Tuning an antibody Fv against an HMA domain

The starting design is an antibody Fv that sits across strands, loops and a helix of an HMA domain-containing protein from Alphaproteobacteria.

Target: MKKFKNAILMTTLLIGLSLTSNMAFANTPSQALVTVNGLVCDFCARALDKVFTKQEAVEDIDVNLDTKLITIDFKPEQSLEEEKIKELITDSGYDVVDVEFKE

Starting design: VH: EVQLVQSGAEVKKPGDSLKISCKGSGYSFFTHWIGWVRQKPGKGLEWMGIIKPIRDDTRYSPSSLGQVSISVDKSISTAYLQWSSLKASDTAMYYCARLEKPPGSSNRGYTMFYWGQGTLVTVSS VL: QSVLTQPPSVSAAPGQKVTISCSGSNSNIGRNGVSWYQQLPETAPKLLIYENNQRPSGIPDRFSGSKSGTSATLGITGLQTGDEADYYCGTSGKSPFQQVFGTGTKVTVL

Backbone model:
């Protein structure tokens, strides 16, 4: 999720909408659950673990090779956009089936 | 089936070094946290630390930090708990456990789903 | 070190119900799932309940769990002599990597 810093020029525009930073993140998810195809390799799971733990917004990642489920915990008031999550996983060689955000 | 098999009981003297082991089987060892839990005679369970083999990421309890070393040998799916110099107060039962984060949970924590049989360490003069 | 508070012991006759309380704080039970472990004499702990109220396969439904605020409860109905054991609650701390156990409760079957 991104902060809304600008846009409304007419009234407040950048400044009058400083409030938007609070509003833009009212429903920030705490977790993303990702289902993938092809998650069978210990070495490949290591790559995912490393890639996601480098993301500033990520507190923890759990890659379960038995259930084919990736659980991403976000730091307070932070998250990753679905498109970014898909990009990181796809670049690691997996096919994303579903991304579900939890509060 | 998931199994955690620990090394046998140890009788030691103060000042001795010791390394006890926990071998995991029946699951992907690489991707799960393994934890160590101490239980002193007549006392409750006390978390000592956890390690995630895929990261070489180790976390210690305040009472264990600097007192023991937790490590893994990924090639044989084995976790270790190690002392450089044992004390009589280290006399305890030591358990390893595999931690799991259940799918679909909105909670952030881990649970110790599988436990080893325990390793009794006796340190006496 | 943080610890969860449990009564030292509870007892009841066979067939009766016992409950075991587990008291923590906002930083542990208040934000994380609660687990319960049974430790029979001379054995390793065994998971009874996870995520407040879920039973692993093989755990009979006479074991139940609940959570309210910063407290959790284990219920054992139809108490049997084989239930005589020490019971521990557990949860994560402020960090999900920190593990916290309760003080333990001895269940005695009269």
């Amino acid at each position: 999720m991104k902060k809304f810093k600008n846009a409304i020029l007419m009234t407040t525009l950048l400044i009058g909408l400083s409030l938007t930073s609070n509003m833009a993140f009212a429903n920030t998810p705490s977790q993303a659950l990702v289902t993938v195809n092809g998650l069978v390799c210990d070495f490949c799971a290591r790559a995912l673990d490393k890639v996601f733990t480098k993301q500033e917004a990520v507190e923890d990642i759990d890659v379960n090779l038995d259930t084919k489920l990736i659980t991403i915990d976000f730091k307070p008031e932070q998250s990753l956009e679905e498109e970014k999550i898909k990009e990181l996983i796809t670049d690691s060689g997996y096919d994303v089936v579903d991304v579900e955000f939890k509060e | 089936e998931v199994q955690l098999v620990q090394s046998g009981a140890e009788v030691k003297k103060p000042g001795d070094s010791l390394k006890i082991s926990c071998k995991g089987s029946g699951y992907s060892f690489f991707t799960h946290w393994i934890g160590w839990v101490r239980q002193k005679p007549g006392k409750g369970l006390e978390w000592m630390g956890i390690i995630k083999p895929i990261r070489d990421d180790t976390r210690y309890s305040p009472s264990s930090l600097g007192q023991v070393s937790i490590s893994v040998d990924k090639s044989i799916s084995t976790a270790y708990l190690q002392w450089s110099s044992l004390k009589a107060s280290d006399t305890a039962m030591y358990y390893c456990a595999r931690l799991e984060k259940p799918p679909g949970s909105s909670n952030r924590g881990y649970t110790m789903f599988y436990w080893g049989q325990g390793t009794l360490v006796t340190v006496s003069s | 070190q943080s610890v969860l508070t449990q009564p030292p012991s509870v007892s009841a006759a066979p067939g009766q119900k016992v409950t075991i309380s587990c008291s923590g704080s906002n930083s542990n039970i208040g934000r994380n799932g609660v687990s319960w472990y049974q430790q029979l004499p001379e054995t390793a702990p065994k998971l009874l309940i996870y995520e407040n109220n879920q039973r692993p396969s093989g755990i009979p439904d006479r074991f139940s769990g609940s959570k309210s605020g910063t407290s959790a409860t284990l219920g054992i109905t139809g108490l049997q002599t084989g239930d005589e054991a020490d019971y521990y609650c557990g949860t994560s701390g402020k960090s999900p990597f920190q593990q916290v156990f309760g003080t333990g409760t001895k269940v005695t079957v009269l």

Numbering is sequential along each chain. Heavy-chain CDR-H1 and CDR-H2 meet the target's helical D42, R46 and D49, while CDR-H3 and light-chain CDR-L3 cover its acidic strand residues E59, D60, D62 and D73. All structures and binding effects here are computed and would need confirming by experiment. Each trial is compared with the parent sequence, meaning the best design so far.

The first trial is heavy-chain F30Y, in CDR-H1, where the phenylalanine rests against target D42 and R46. Predicted affinity is essentially unchanged. Tyrosine keeps both contacts, so its hydroxyl seems to add little.

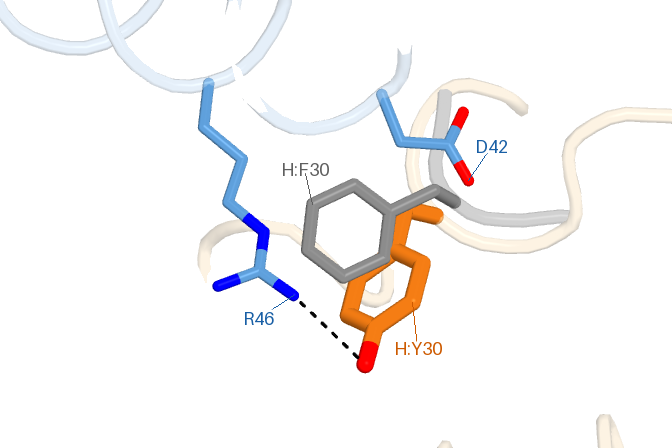
Heavy-chain F30Y beside target D42 and R46, with the old side chain gray, the new one orange and target residues blue. Throughout, dashed lines are the polar contacts of just the one model drawn; the text counts only contacts that most of the models share.

Next, heavy-chain F30N replaces that same ring, while S105A alters a CDR-H3 serine that grazes target Q31. The modelled interface holds level. N30 gives up target R46 but hydrogen-bonds to D42, perhaps a fair exchange, and A105 still only brushes Q31.

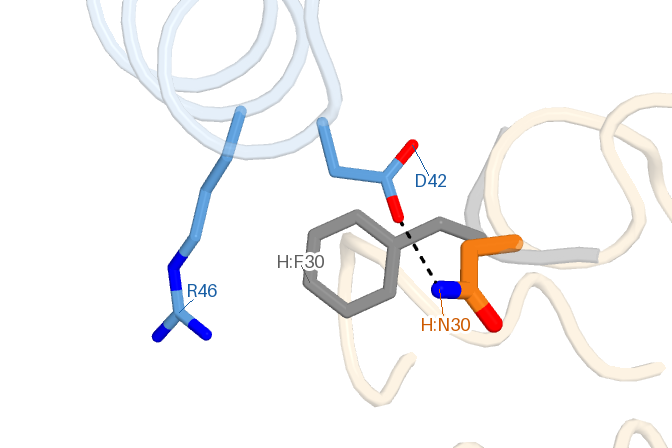
Heavy-chain F30N with target D42 and R46.

Heavy-chain E100D shortens a CDR-H3 acid that just reaches target N64. There is no real predicted gain or loss. Aspartate makes no lasting contact, suggesting that the original touch contributes little.

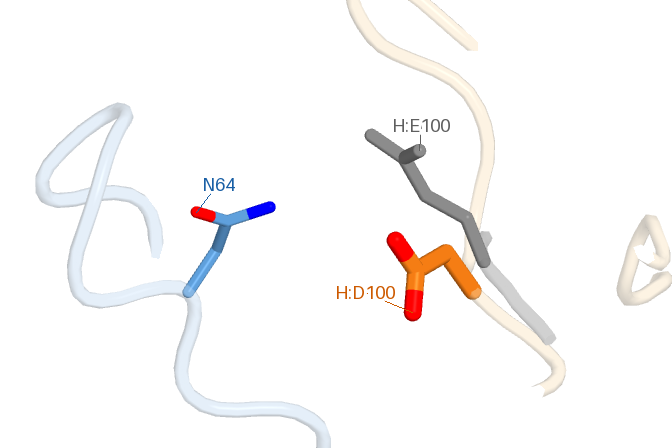
Heavy-chain E100D near target N64.

Heavy-chain F30N returns with K101E. F30 lies against target D42 and R46, while the CDR-H3 lysine rests on D62 and T71 and forms a salt bridge with D73. This variant is a far poorer predicted binder, with no reliable placement on the target. Since F30N was tolerated earlier, suspicion falls on the charge reversal, which would put an acid among acids.

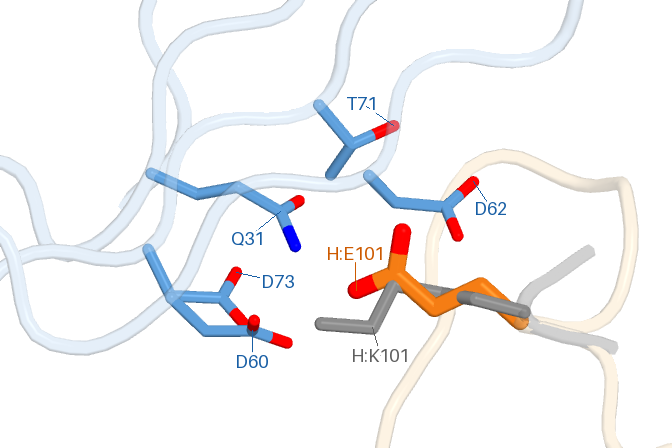
Heavy-chain K101E, overlaid on the parent's pose, with target D60, D62, T71 and D73.

Heavy-chain P103L and S106N change CDR-H3 residues that skim target T67 and Q31, respectively. By the model, binding is about as likely as before. Leucine brushes target L69 and asparagine finds no steady partner, so both positions look peripheral.

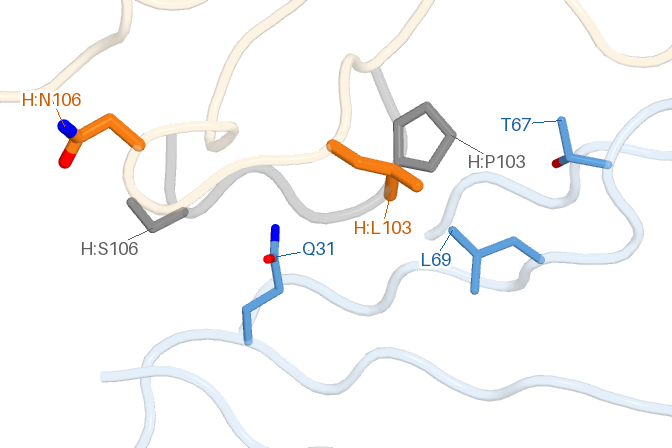
Heavy-chain P103L and S106N near target Q31, T67 and L69.

Heavy-chain F30P and Y110I remove the ring against target D42 and R46 and a CDR-H3 tyrosine that leans on and hydrogen-bonds to target D60. Predicted affinity decreases. P30 keeps only R46, and I110 loses its hold, although heavy-chain W33 picks up D60. Isoleucine cannot replace the hydroxyl's bond and proline may strain CDR-H1, so either could be responsible.

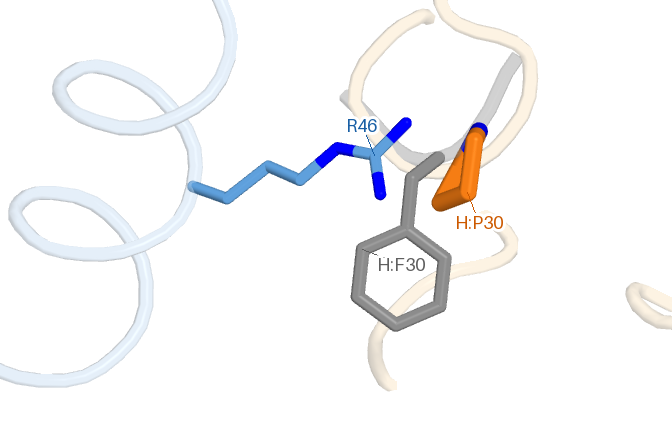
Heavy-chain F30P by target R46, with the parent overlaid on the variant's pose.

Heavy-chain Y27F changes a CDR-H1 residue with no steady target contact, and I54L changes a CDR-H2 residue lying against target R46 and D49. The modelled interface improves, and both swaps enter the parent sequence. F27 grazes target D66, while L54 adds A45 to its helix contacts. Leucine's branching may fit the helix better, though neither swap is tested alone.

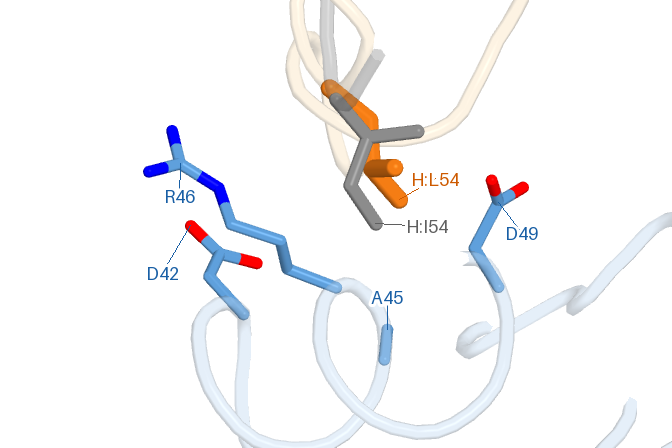
Heavy-chain I54L with target A45, R46 and D49.

Heavy-chain F30L and Y110G come next. F30 still meets target D42 and R46, and Y110 now rests on D62 while bonding to D60. The result is a large predicted loss. The pose shifts, L30 retains only R46, and G110 has no stable contact. Deleting the tyrosine side chain plausibly removes a support, but the leucine may share the blame.

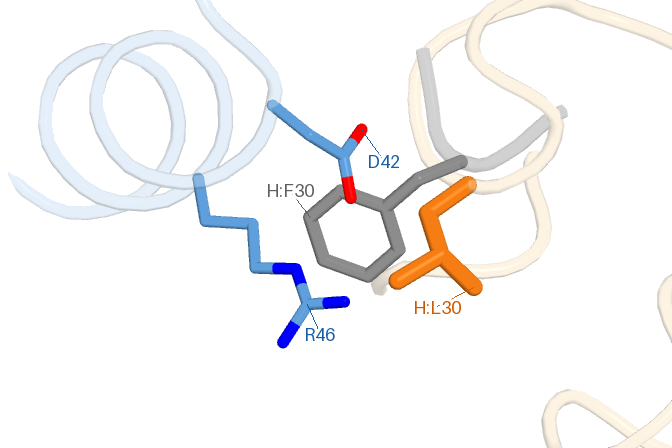
Heavy-chain F30L by target D42 and R46, with the parent overlaid on the variant's pose.

Heavy-chain T31S trims a CDR-H1 residue touching target L65. Alongside it, R55T replaces a CDR-H2 arginine that forms salt bridges with target D49 and D60 and bonds to the I61 backbone. This is a better predicted binder, and it becomes the parent sequence. S31 hydrogen-bonds to the target's L65 backbone, while T55 simply rests on D49. Heavy-chain S28 and H32 gain bonds to target D66, and Y110 to D62. The smaller side chains may let the loops settle closer, outweighing the lost salt bridges, but their separate effects are unknown.

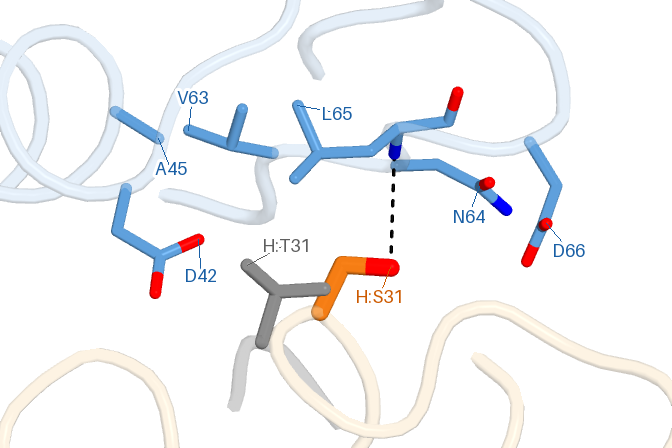
Heavy-chain T31S with target V63, N64, L65 and D66.

The next trial pairs heavy-chain K101R with R108L, both in CDR-H3. K101 now bridges target D60 and D73, while R108 pairs with target E59 and bonds to the F74 backbone. The modelled interface deteriorates sharply, leaving no dependable pose. Arginine keeps the charge at heavy-chain 101 but may be too bulky, and leucine removes a charge facing an acid. Either could matter.

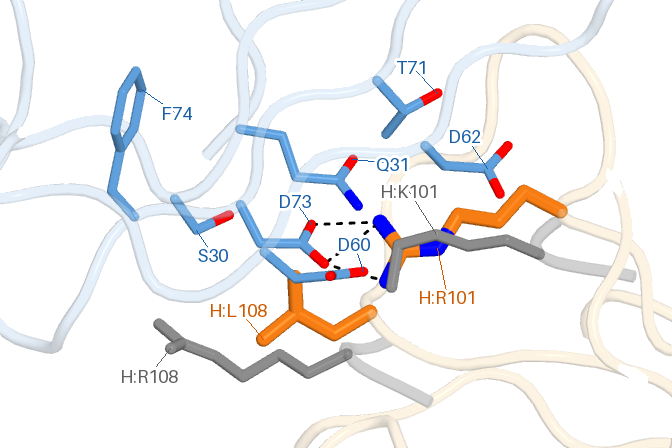
Heavy-chain K101R and R108L with target E59's neighbour D60, plus D62, D73 and F74.

Heavy-chain K101H alone replaces the lysine that bridges target D60 and D73 and rests on D62 and T71. The variant is much less likely to bind, by the model, and again cannot be placed with confidence. Histidine is shorter and mostly neutral, so this pocket probably needs lysine's reach and positive charge.

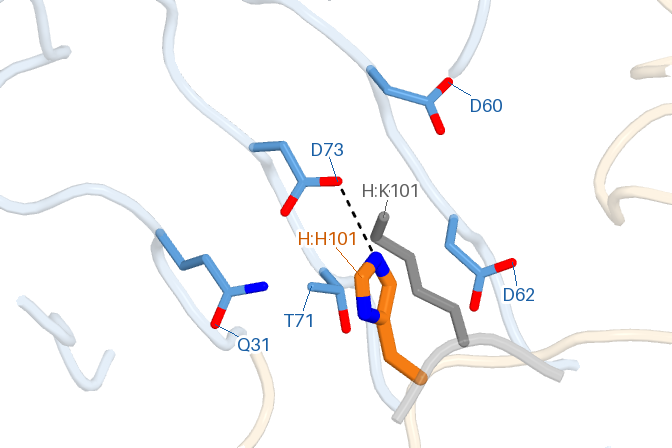
Heavy-chain K101H with target D60, D62, T71 and D73.

Heavy-chain S31N enlarges the serine that touches target L65 and bonds to its backbone. Predicted affinity decreases steeply. Asparagine keeps that bond and adds contact with target V63 and N64, so the contacts do not explain the drop. Crowding is one possibility.

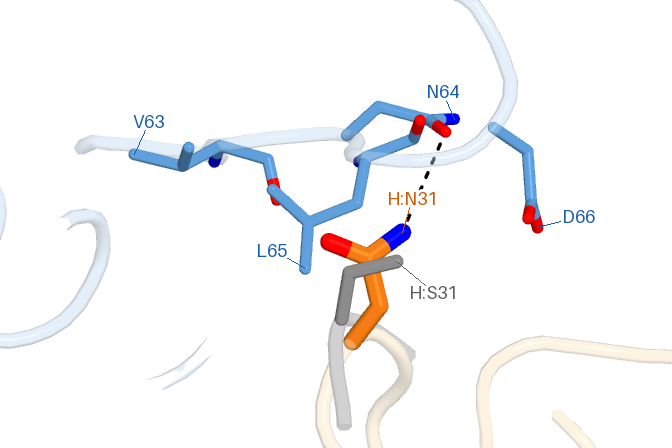
Heavy-chain S31N with target V63, N64 and L65.

Heavy-chain F30Y is retried, this time with N107S. The ring now lies against target D42 and L65, and the CDR-H3 asparagine grazes Q31. The pair makes no appreciable predicted difference. Y30 keeps D42, S107 still brushes Q31, and heavy-chain P103 meets target L69, apparently only minor rearrangements.

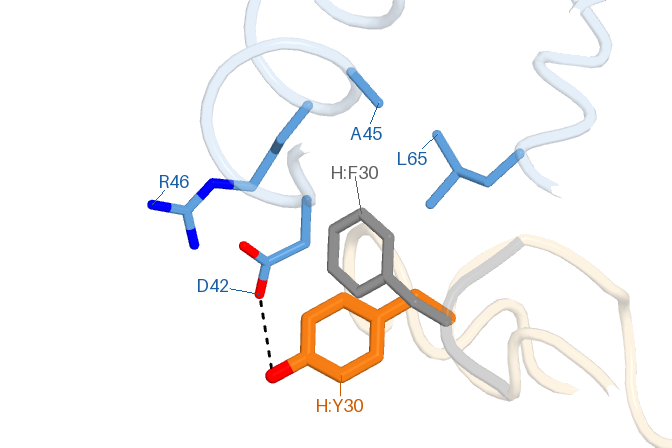
Heavy-chain F30Y with target D42 and L65.

Heavy-chain F27L replaces the ring that only skims target D66. This is a poorer predicted binder. Leucine skims D66 too, but heavy-chain S28 and H32 lose their bonds to it, and Y110 loses its bond to target D62. An aromatic ring here may brace CDR-H1 so that its neighbours can reach the target.

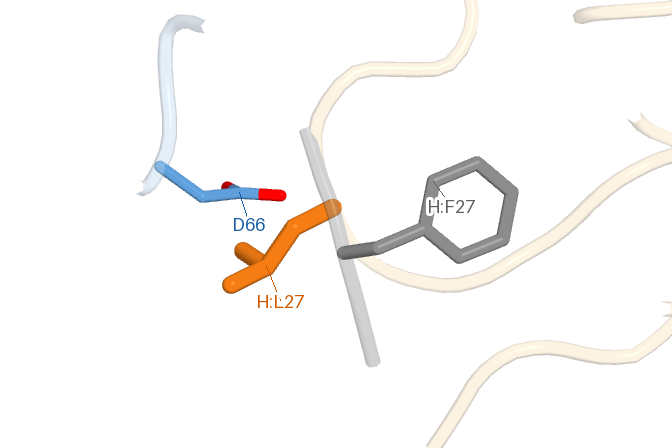
Heavy-chain F27L near target D66.

Light-chain P96R changes a CDR-L3 proline resting against target E59. Predicted affinity increases, and the swap joins the parent sequence. Arginine forms salt bridges with target E59 and D73 and lies along D60, likely supplying charge that this acidic patch favors. Elsewhere, heavy-chain S31 gains a bond to the target's V63 backbone and framework K74 pairs with D42, while Y110 loses its bond to D62.

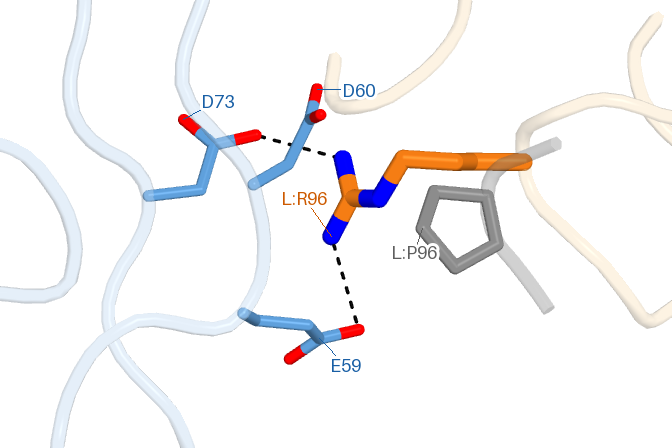
Light-chain P96R with target E59, D60 and D73.

Light-chain F97Y adds a hydroxyl to the neighbouring ring, which lies against target D60. The outcome is a predicted gain, and the swap is kept. Tyrosine preserves the contact and adds a hydrogen bond to D60, the likely source of the benefit.

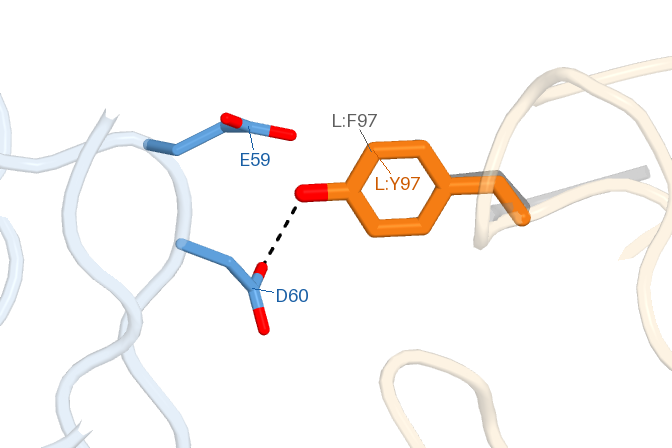
Light-chain F97Y with target E59 and D60.

That variant is the best overall, carrying heavy-chain Y27F, T31S, I54L and R55T with light-chain P96R and F97Y. It is a far better predicted binder than the start, with a confidently modelled interface.

Final design: VH: EVQLVQSGAEVKKPGDSLKISCKGSGFSFFSHWIGWVRQKPGKGLEWMGIIKPLTDDTRYSPSSLGQVSISVDKSISTAYLQWSSLKASDTAMYYCARLEKPPGSSNRGYTMFYWGQGTLVTVSS VL: QSVLTQPPSVSAAPGQKVTISCSGSNSNIGRNGVSWYQQLPETAPKLLIYENNQRPSGIPDRFSGSKSGTSATLGITGLQTGDEADYYCGTSGKSRYQQVFGTGTKVTVL

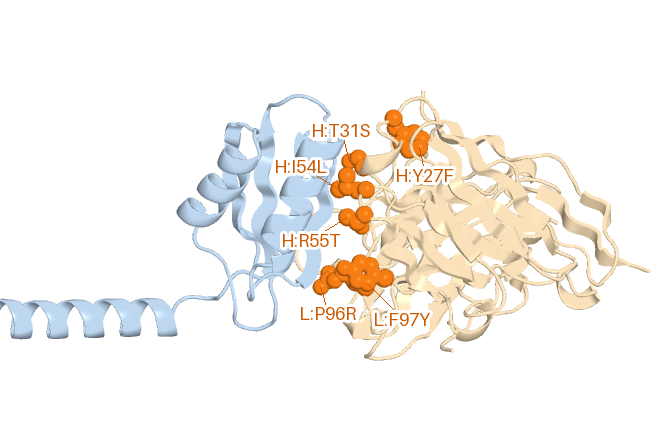
The whole final complex, target pale blue and binder pale orange, with side chains that differ from the start as orange spheres.

For this target, the predictions favor positive charges and hydrogen-bond donors over the acidic strands. That means lysine at heavy-chain 101 facing target D60 and D73, arginine at light-chain 96 facing E59 and D73, and tyrosine at light-chain 97 bonding to D60. Heavy-chain Y110 also looks worth keeping, though it is never changed alone. At the target's L65 and D66 loop, they favor a small serine at heavy-chain 31, with an aromatic ring at 27. Along the helix, heavy-chain L54 and T55 work as part of paired swaps, and position 30 tolerates tyrosine or asparagine.

The predictions argue against replacing heavy-chain K101, enlarging heavy-chain S31 to asparagine or trading heavy-chain F27 for leucine. They show little return from the swaps tried at heavy-chain 100, 103 and 105 to 107, which only skim the target.